Client: My target is the methylated-DNA-[protein]-cysteine S-methyltransferase DNA binding domain-containing protein from Microbacteriaceae: MDEDFIEGVHAVVEGVPPGHVIAYSQVAALIGSRSARGVGRVMRYYGSALPWWRVVRSDGVVPAERAARAAAHYDAEGTPYTVTANGLRLGRAAFTD
My starting nanobody, numbered sequentially, is: QVQLVESGGGLVQAGGSLRLSCTASGRTDSIFVMAWFRQAPGKERDRVSAIIVSTGFKWYHDSVKGRFTISRDNAKNTVYLQMNSLKPEDTAVYYCAAIVFSRGGGNGFKLYWGQGTQVTVSS

Structure prediction before any mutation:
């Protein structure tokens, strides 16, 4: 995996502030890639030291096996979420323009 | 909630240089990324360069690496694109963009655009 790609993913993910999440595809797009799957690989192999709970699926779903750990972080950071049958879901951010 | 004002476009001969500026106003404290895009006639809008505000990480499209430099003046909420060694294929409308997180948190961000500034590189 390209070292520049890994560095870019780290930079984006570390830059997401508390209370916010973004999708794997959005991380990819921010570094000029179409590879959301590549972002997932970086997070799986290198992501233990990163705020991994701030990167989610585009539908906002966090699967059950990660839900409790993620929720602890969301509670601490004030990140809004709902509990679902399949885990939890991060609702879309609201913008008032 | 964020307004972007671009300047610095114009007509230049191949091999020349231009410096684009983009100043953000409004809710600038929520800006995550500032970026430059460009759109040539009949083509899709492509990302040229970006800077992540909190980390200073800079990204460049391969076609501009070594020729273009993005930088940011945090005090003025201004991003610059120094364009050197310009080529006719760099001809496009250049747009500044800001990626902004909501005040309330949650999933996703919003993209704000400037009006665009024309860059024309003659051979």
């Amino acid at each position: 995996m390209d070292e520049d790609f890994i560095e870019g993913v780290h930079a984006v993910v570390e830059g997401v502030p508390p209370g916010h999440v973004i999708a794997y595809s959005q991380v990819a797009a921010l570094i000029g890639s179409r590879s959301a799957r590549g972002v997932g690989r970086v997070m799986r192999y290198y992501g233990s030291a990163l705020p991994w709970w701030r990167v989610v699926r585009s539908d906002g779903v966090v699967p059950a096996e990660r839900a409790a750990r993620a929720a602890a972080h969301y509670d601490a950071e004030g990140t809004p979420y709902t509990v679902t049958a399949n885990g939890l879901r991060l609702g879309r951010a609201a913008f008032t323009d | 909630q964020v307004q972007l004002v671009e300047s610095g476009g114009g007509l230049v001969q191949a091999g020349g240089s231009l410096r684009l500026s983009c100043t953000a106003s409004g809710r600038t404290d929520s800006i995550f990324v500032m970026a430059w895009f460009r759109q040539a006639p009949g083509k899709e809008r492509d990302r040229v360069s970006a800077i992540i505000v909190s980390t200073g990480f800079k990204w460049y499209h391969d076609s501009v690496k070594g020729r273009f430099t993005i930088s940011r003046d945090n005090a003025k909420n201004t991003v610059y694109l120094q364009m050197n060694s310009l080529k006719p294929e760099d001809t496009a409308v250049y747009y500044c963009a800001a990626i902004v997180f909501s005040r309330g948190g949650g999933n996703g961000f919003k993209l704000y655009w400037g009006q665009g500034t024309q860059v024309t590189v003659s051979s």

Consultant: All structures here are modeled, and every effect on binding is a prediction rather than a measurement.

Client: How does G104L change binding? Binder Gly104, in CDR3, only grazes target Pro80.

Consultant: It erodes predicted binding sharply. The mutant has no reliable pose, so contacts can't explain the loss. The loop may need glycine's flexibility.

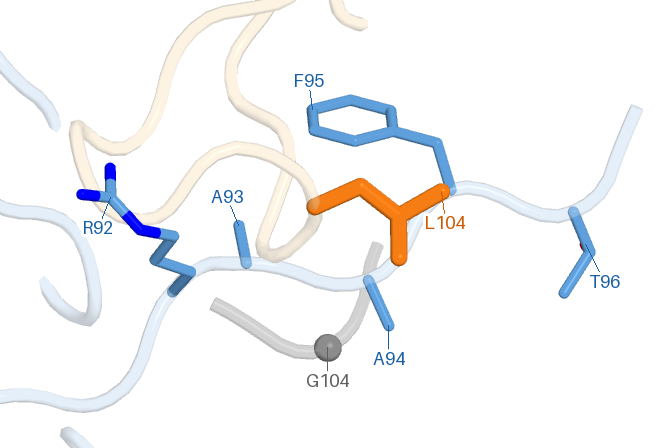
G104L overlaid on the earlier pose near target Arg92 to Thr96, with the old side chain gray, the new orange and the target blue. Throughout, dashed lines are the polar contacts of just the one model drawn; the discussion ignores those that don't recur across predictions.

Client: Does G106Q+N107I improve on the start? In CDR3, Gly106 forms backbone hydrogen bonds with target Gly19 and Val21. Asn107 does so with target Gly91 and Ala93, and touches Val21 and Leu90.

Consultant: No, predicted binding declines steeply. Gln106 meets target Ala94 and Ile107 meets Val21 and Val56, but those backbone bonds vanish. Losing them probably unseats the loop, though either edit could be responsible.

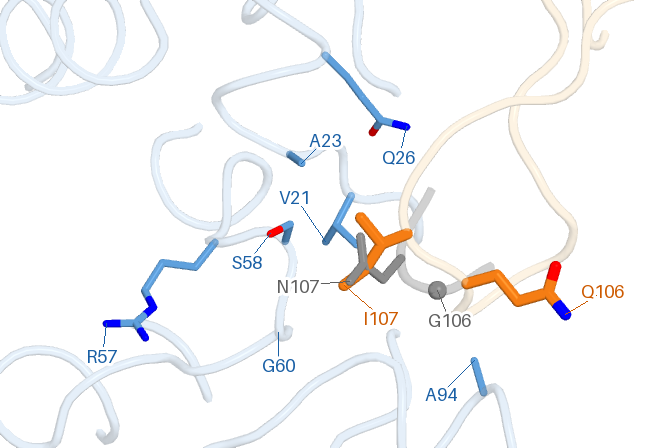
G106Q+N107I with target Val21, Ala23, Ser58 and Ala94.

Client: Would T55S+G105N bind weaker or stronger? Thr55, in CDR2, brushes target Ala11 and Gly15, while Gly105, in CDR3, skims Gly19, His20, Pro80 and Ala93.

Consultant: Much weaker, the models suggest. Ser55 only brushes target Ala11, and Asn105 only Pro80. Binder Phe32 and Phe101 lose target Val16 and Ile22, respectively. The binder may have shifted, but the edits can't be separated.

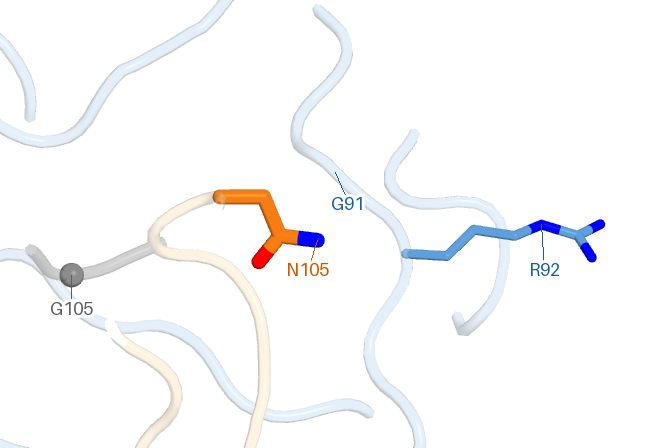
G105N near target Gly91 and Arg92, with the old binder overlaid on the new pose.

Client: Would ordering F57L give me a better binder? Phe57, in CDR2, rests against target helix residues Glu7, Gly8 and Ala11.

Consultant: No, a far worse one by prediction, with no dependable pose. Small glycine and alanine leave a shallow helix face, which may suit a flat ring better than branched leucine.

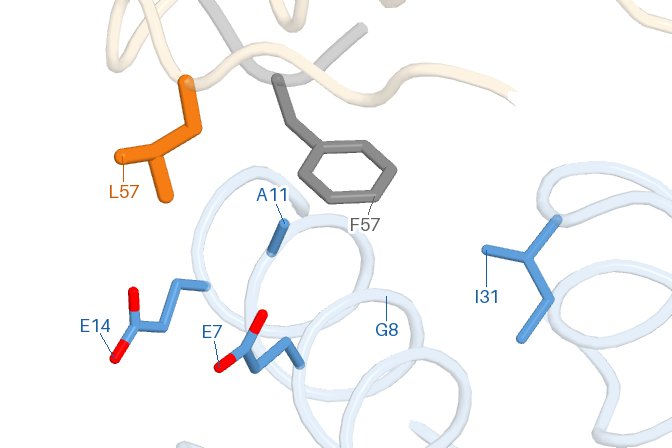
F57L with target Glu7, Gly8, Ala11 and Ile31.

Client: What would you expect from I52G? Ile52, in CDR2, sits against target Ala11 and Val12.

Consultant: Expect much weaker binding. No convincing pose emerges. Glycine removes the hydrophobic side chain altogether, which could leave a cavity and loosen CDR2.

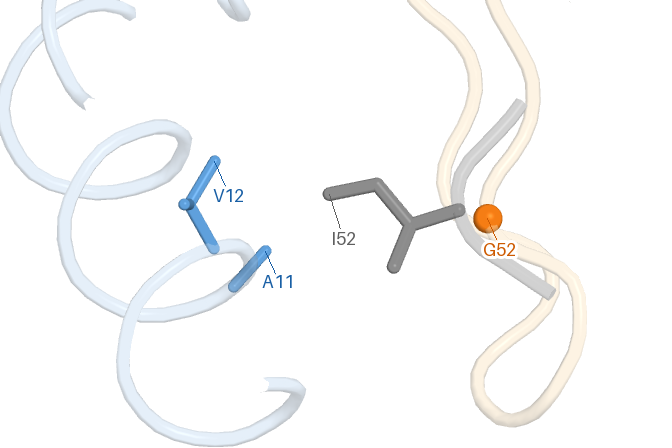
I52G overlaid on the earlier pose beside target Ala11 and Val12.

Client: What does N107Y do? Asn107 still touches target Val21 and Leu90, with backbone bonds to Gly91 and Ala93.

Consultant: It boosts predicted binding, making this the best design so far. Tyr107 keeps the backbone bonds, contacts target Val21, Ile22, Ala23, Val56, Ser58, Gly60 and Arg92, and hydrogen-bonds to Ser58's backbone. The ring likely fills a largely nonpolar space that asparagine leaves open, while its hydroxyl offers a polar anchor.

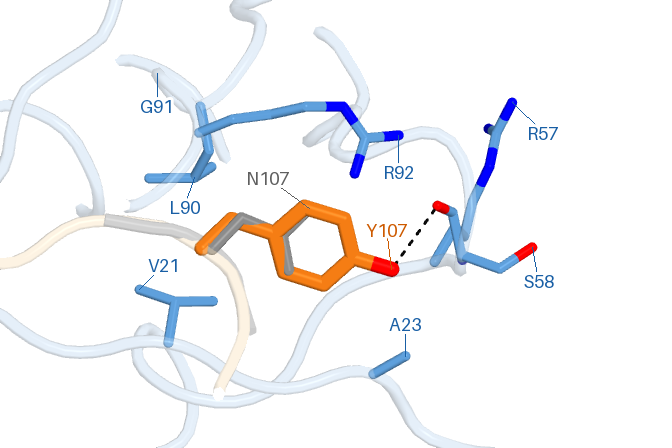
N107Y among target Val21, Ala23, Ser58, Leu90 and Arg92.

Client: Does adding F57Y+R103Q improve binding? Phe57 lies on target Glu7, Gly8 and Ala11, and Arg103, in CDR3, has no lasting target contact.

Consultant: Yes, predicted binding improves, and both edits carry forward. Tyr57 covers target Gly8, Ala11 and now Ile31, though binder Phe32 loses target Val12. Gln103 makes no lasting contact either. Keeping a ring on the helix plausibly helps, but neither edit can claim the gain alone.

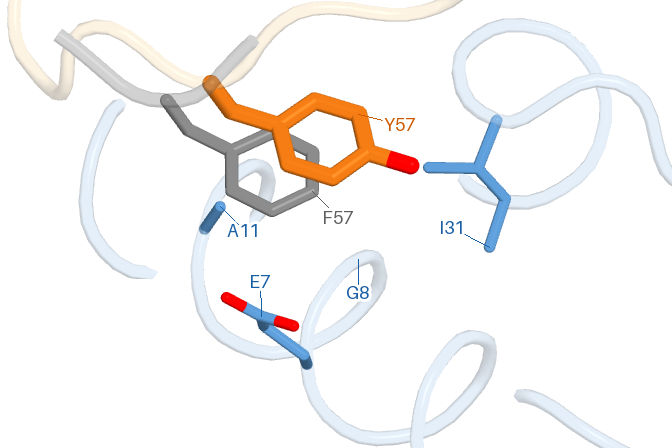
F57Y with target Glu7, Gly8, Ala11 and Ile31.

Client: Would F32Y+G106S be weaker or stronger than the best design so far? Phe32, in CDR1, contacts target Gly15, Val16 and Leu30, and Gly106 bonds to Gly19 and Val21.

Consultant: Far weaker, as modeled. Tyr32 adds target Ile22 and a hydrogen bond to Val12's backbone. However, Ser106 trades its backbone bonds for contact with target Ala93, and binder Gly108 loses its bond to target Val21. I suspect the disrupted CDR3 pairing, though Tyr32 may contribute.

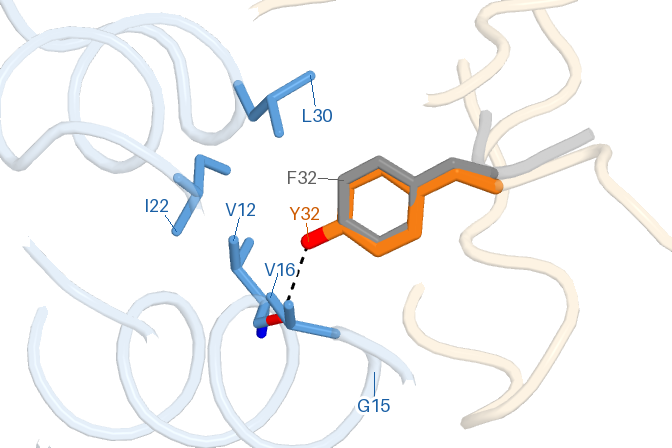
F32Y with target Val12, Gly15, Val16, Ile22 and Leu30.

Client: Would G104L+Y107R be a better binder to order? Gly104 grazes target Pro80, while Tyr107 nestles among Val21, Ala23 and Val56 and bonds to Ser58, Gly91 and Ala93.

Consultant: No, it is predicted to be much worse. Leu104 contacts target Gly19, His20 and Pro80. Arg107 bonds to target Gln26, Ser58 and Gly91 but sits near Arg92, another positive charge, and binder Gly106 loses its backbone bonds. Repulsion may contribute, although G104L alone already fares badly.

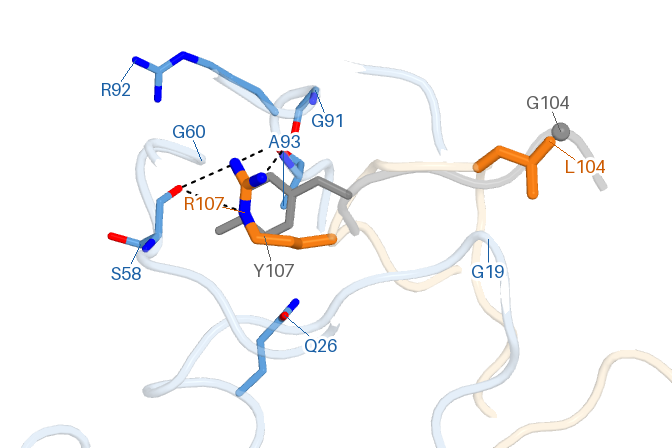
G104L+Y107R with target Gly19, Gln26, Ser58, Gly91 and Arg92.

Client: What should I expect from I52V? Ile52 now leans on target Val12.

Consultant: Expect stronger binding, so Val52 joins the best design so far. It only brushes target Ala11, Val12 and Gly15, but binder Thr55 gains a hydrogen bond to target Ala11's backbone, and binder Phe32 reaches target Ile22. A slightly smaller side chain may let its neighbors settle in without leaving the gap glycine would.

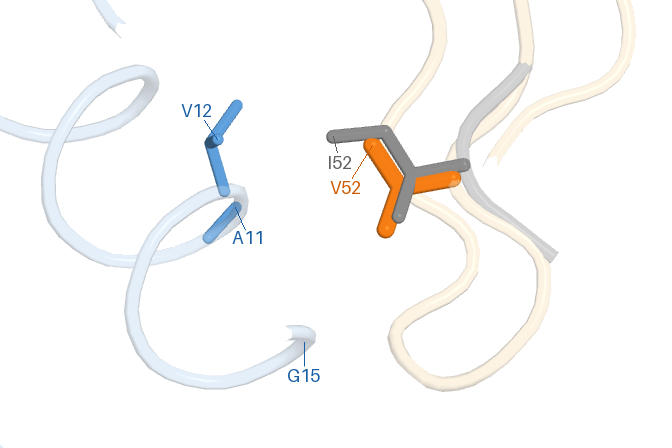
I52V beside target Ala11, Val12 and Gly15.

Client: How does G106Q alone change binding? Gly106 pairs with the backbone of target Gly19 and Val21.

Consultant: It severely erodes predicted binding. Gln106 rests on target Gly91 and Ala93 and loses that pairing, although binder Gly105 picks up a bond to target Gly19. As with serine, a side chain here seems incompatible with the close backbone approach.

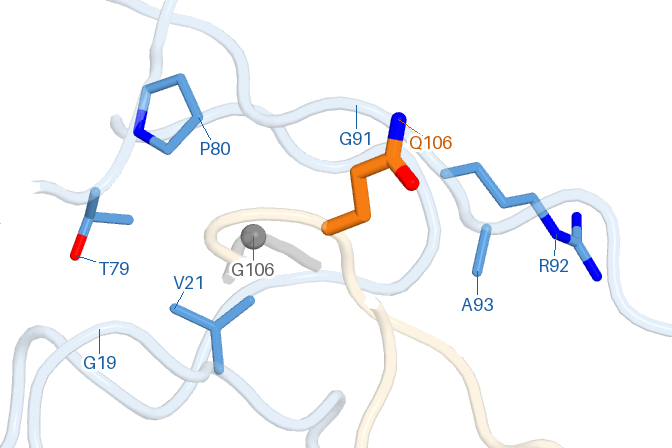
G106Q with target Gly19, Val21, Gly91 and Ala93.

Client: Does S54T+G105F improve on the best design so far? Ser54, in CDR2, hydrogen-bonds to target Gly15's backbone, and Gly105 skims Gly19, His20, Pro80, Arg92 and Ala93.

Consultant: No, predicted binding falls a long way. Thr54 keeps the bond, Phe105 meets target Gly19 and Gly78, and binder framework residue Arg47 loses target Leu30. The bulky ring may displace the loop, but its effect isn't isolated.

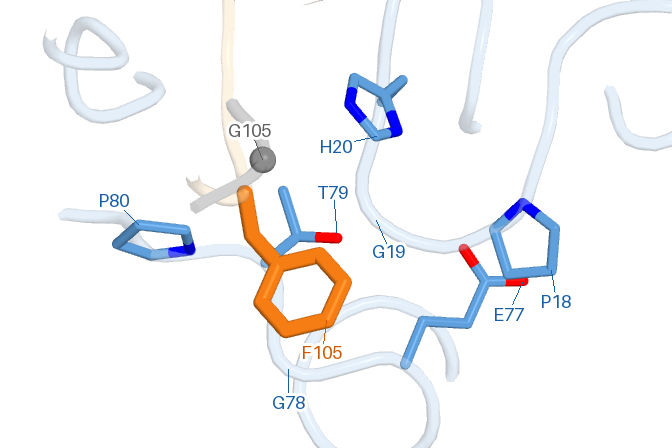
G105F with target Gly19, His20, Gly78 and Pro80.

Client: Would G105D, at that same lightly touching glycine, bind weaker or stronger?

Consultant: Much weaker, by prediction, and without a trustworthy pose. Asparagine, phenylalanine and aspartate all appear in poor mutants, so I infer a need for glycine's size or flexibility rather than a problem with charge alone.

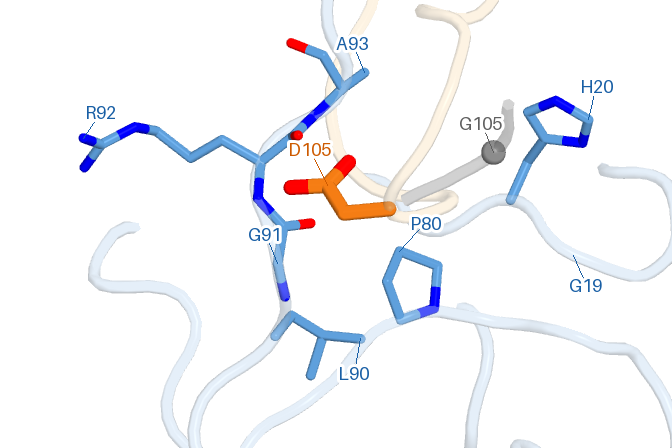
G105D overlaid on the earlier pose near target Gly19, His20, Pro80 and Arg92.

Client: Would ordering S102D get me a better binder? Ser102, in CDR3, touches target Ala93 and Phe95.

Consultant: No, a worse one in the models. Asp102 keeps those contacts and adds hydrogen bonds with target His20 and Ala94, while binder Arg47 loses its bond to target Leu30 and binder Tyr107 leaves target Leu90. Those losses, or the cost of stripping water from a charge, may outweigh the additions.

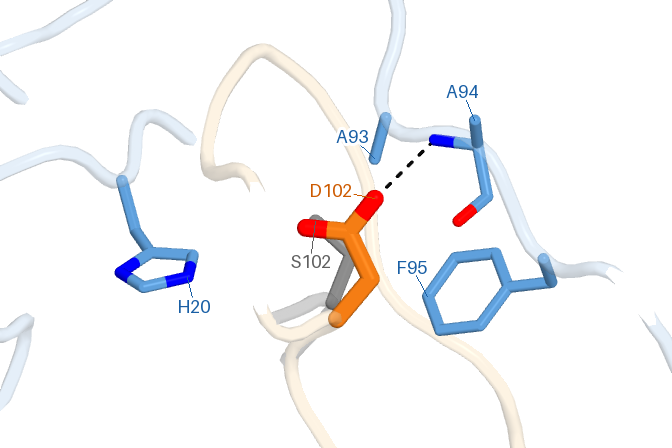
S102D with target His20, Ala93, Ala94 and Phe95.

Client: What would you expect from I99V+Y107P? Ile99, in CDR3, grazes target Leu30. Tyr107 fills its pocket and bonds to target Ser58, Gly91 and Ala93.

Consultant: Expect weaker binding. Val99 makes no lasting contact, and Pro107 keeps most of the pocket contacts but none of the hydrogen bonds. Proline lacks both a hydroxyl and a backbone NH, a plausible cause, though Val99 may share the blame.

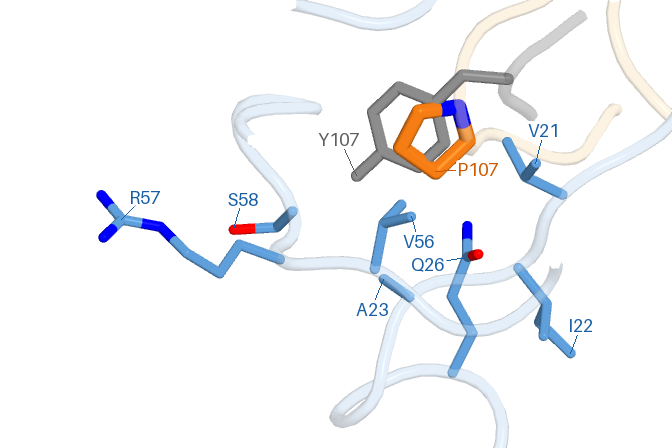
Y107P with target Val21, Ile22, Ala23, Val56 and Ser58.

Client: What does F101D do to binding? Phe101, in CDR3, lies against target Pro17, His20 and Ile22.

Consultant: It erodes predicted binding heavily, leaving no credible pose. A small charged group is probably a poor substitute for a ring on this mostly hydrophobic patch.

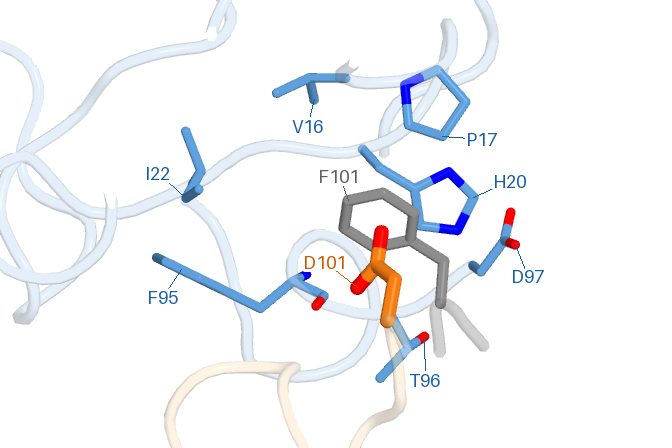
F101D overlaid on the earlier pose near target Val16, Pro17, His20 and Ile22.

Client: Does G106E+Y107S improve binding? Gly106 pairs with target Gly19 and Val21, while Tyr107 occupies its pocket and bonds to Ser58, Gly91 and Ala93.

Consultant: No, predicted binding drops drastically. Glu106 merely brushes target His20 and Ala93, and Ser107 only Ala94 and Phe95. With their hydrogen bonds gone and the pocket vacated, the loop appears to lose its anchor.

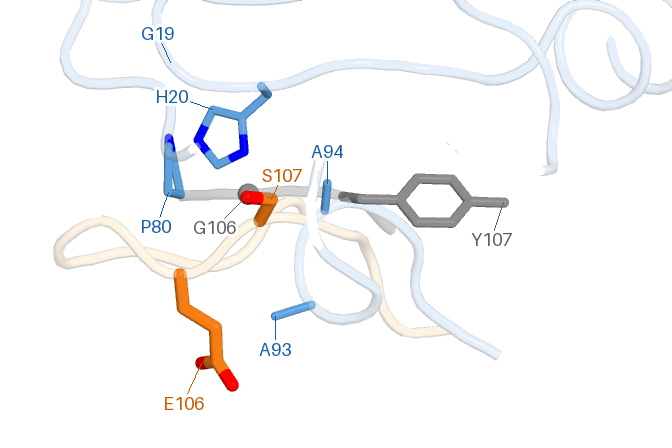
G106E+Y107S near target Gly19, His20, Ala93 and Ala94, with the old binder overlaid on the new pose.

Client: Would V52M be weaker or stronger? Val52 lightly touches target Ala11, Val12 and Gly15.

Consultant: Weaker, the predictions say. Met52 presses more fully on those residues, but binder Thr55 loses its bond to target Ala11, and binder Phe32 and Val33 lose target Ile22 and Leu30, respectively. The longer side chain probably props its neighbors away from the target.

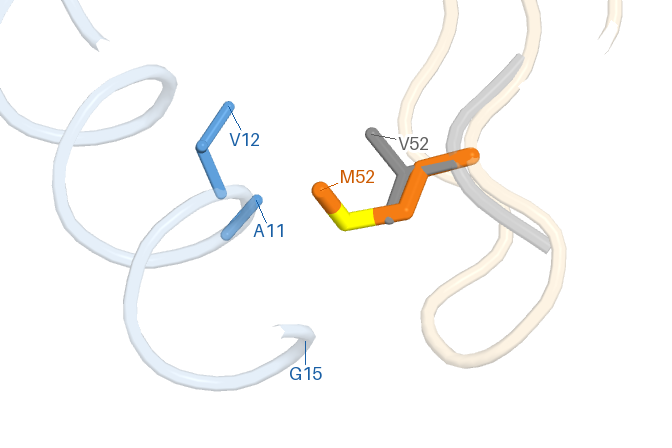
V52M beside target Ala11, Val12 and Gly15.

Client: Which design is best overall?

Consultant: The one carrying I52V+F57Y+R103Q+N107Y, with a confidently modeled interface and far better predicted binding than the start: QVQLVESGGGLVQAGGSLRLSCTASGRTDSIFVMAWFRQAPGKERDRVSAIVVSTGYKWYHDSVKGRFTISRDNAKNTVYLQMNSLKPEDTAVYYCAAIVFSQGGGYGFKLYWGQGTQVTVSS

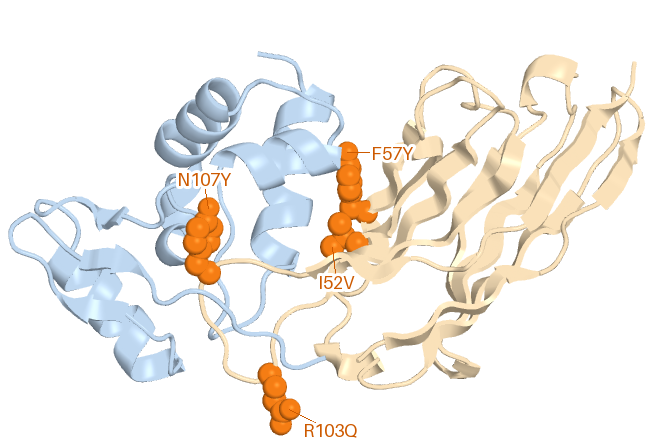
The final complex, with the target pale blue, the binder pale orange and the changed side chains as orange spheres.

Client: So what does this target want from a binder?

Consultant: The predictions favor a CDR3 that pairs its backbone with the target's. Binder Gly106 and Gly108 bond to target Gly19 and Val21 between them, and Tyr107 bonds to Gly91 and Ala93 while filling the pocket around Val21, Ala23 and Val56. Keep glycine at binder positions 104 to 106 and tyrosine at 107.

They also favor aromatic rings at binder 101, over target Pro17, His20 and Ile22, and at binder 57, against target Gly8 and Ala11. Binder 52 does best with compact, hydrophobic valine. In supporting contacts that no edit probes, binder Trp59 meets target Ile31, Phe109 meets Ile22 and Gln26, and Lys110 forms a salt bridge with Asp97.

The models argue against side chains in the binder's glycine stretch, aspartate at 101 or 102, leucine at 57, and glycine or methionine at 52. Extra contacts at one position don't appear to pay when neighboring residues lose theirs.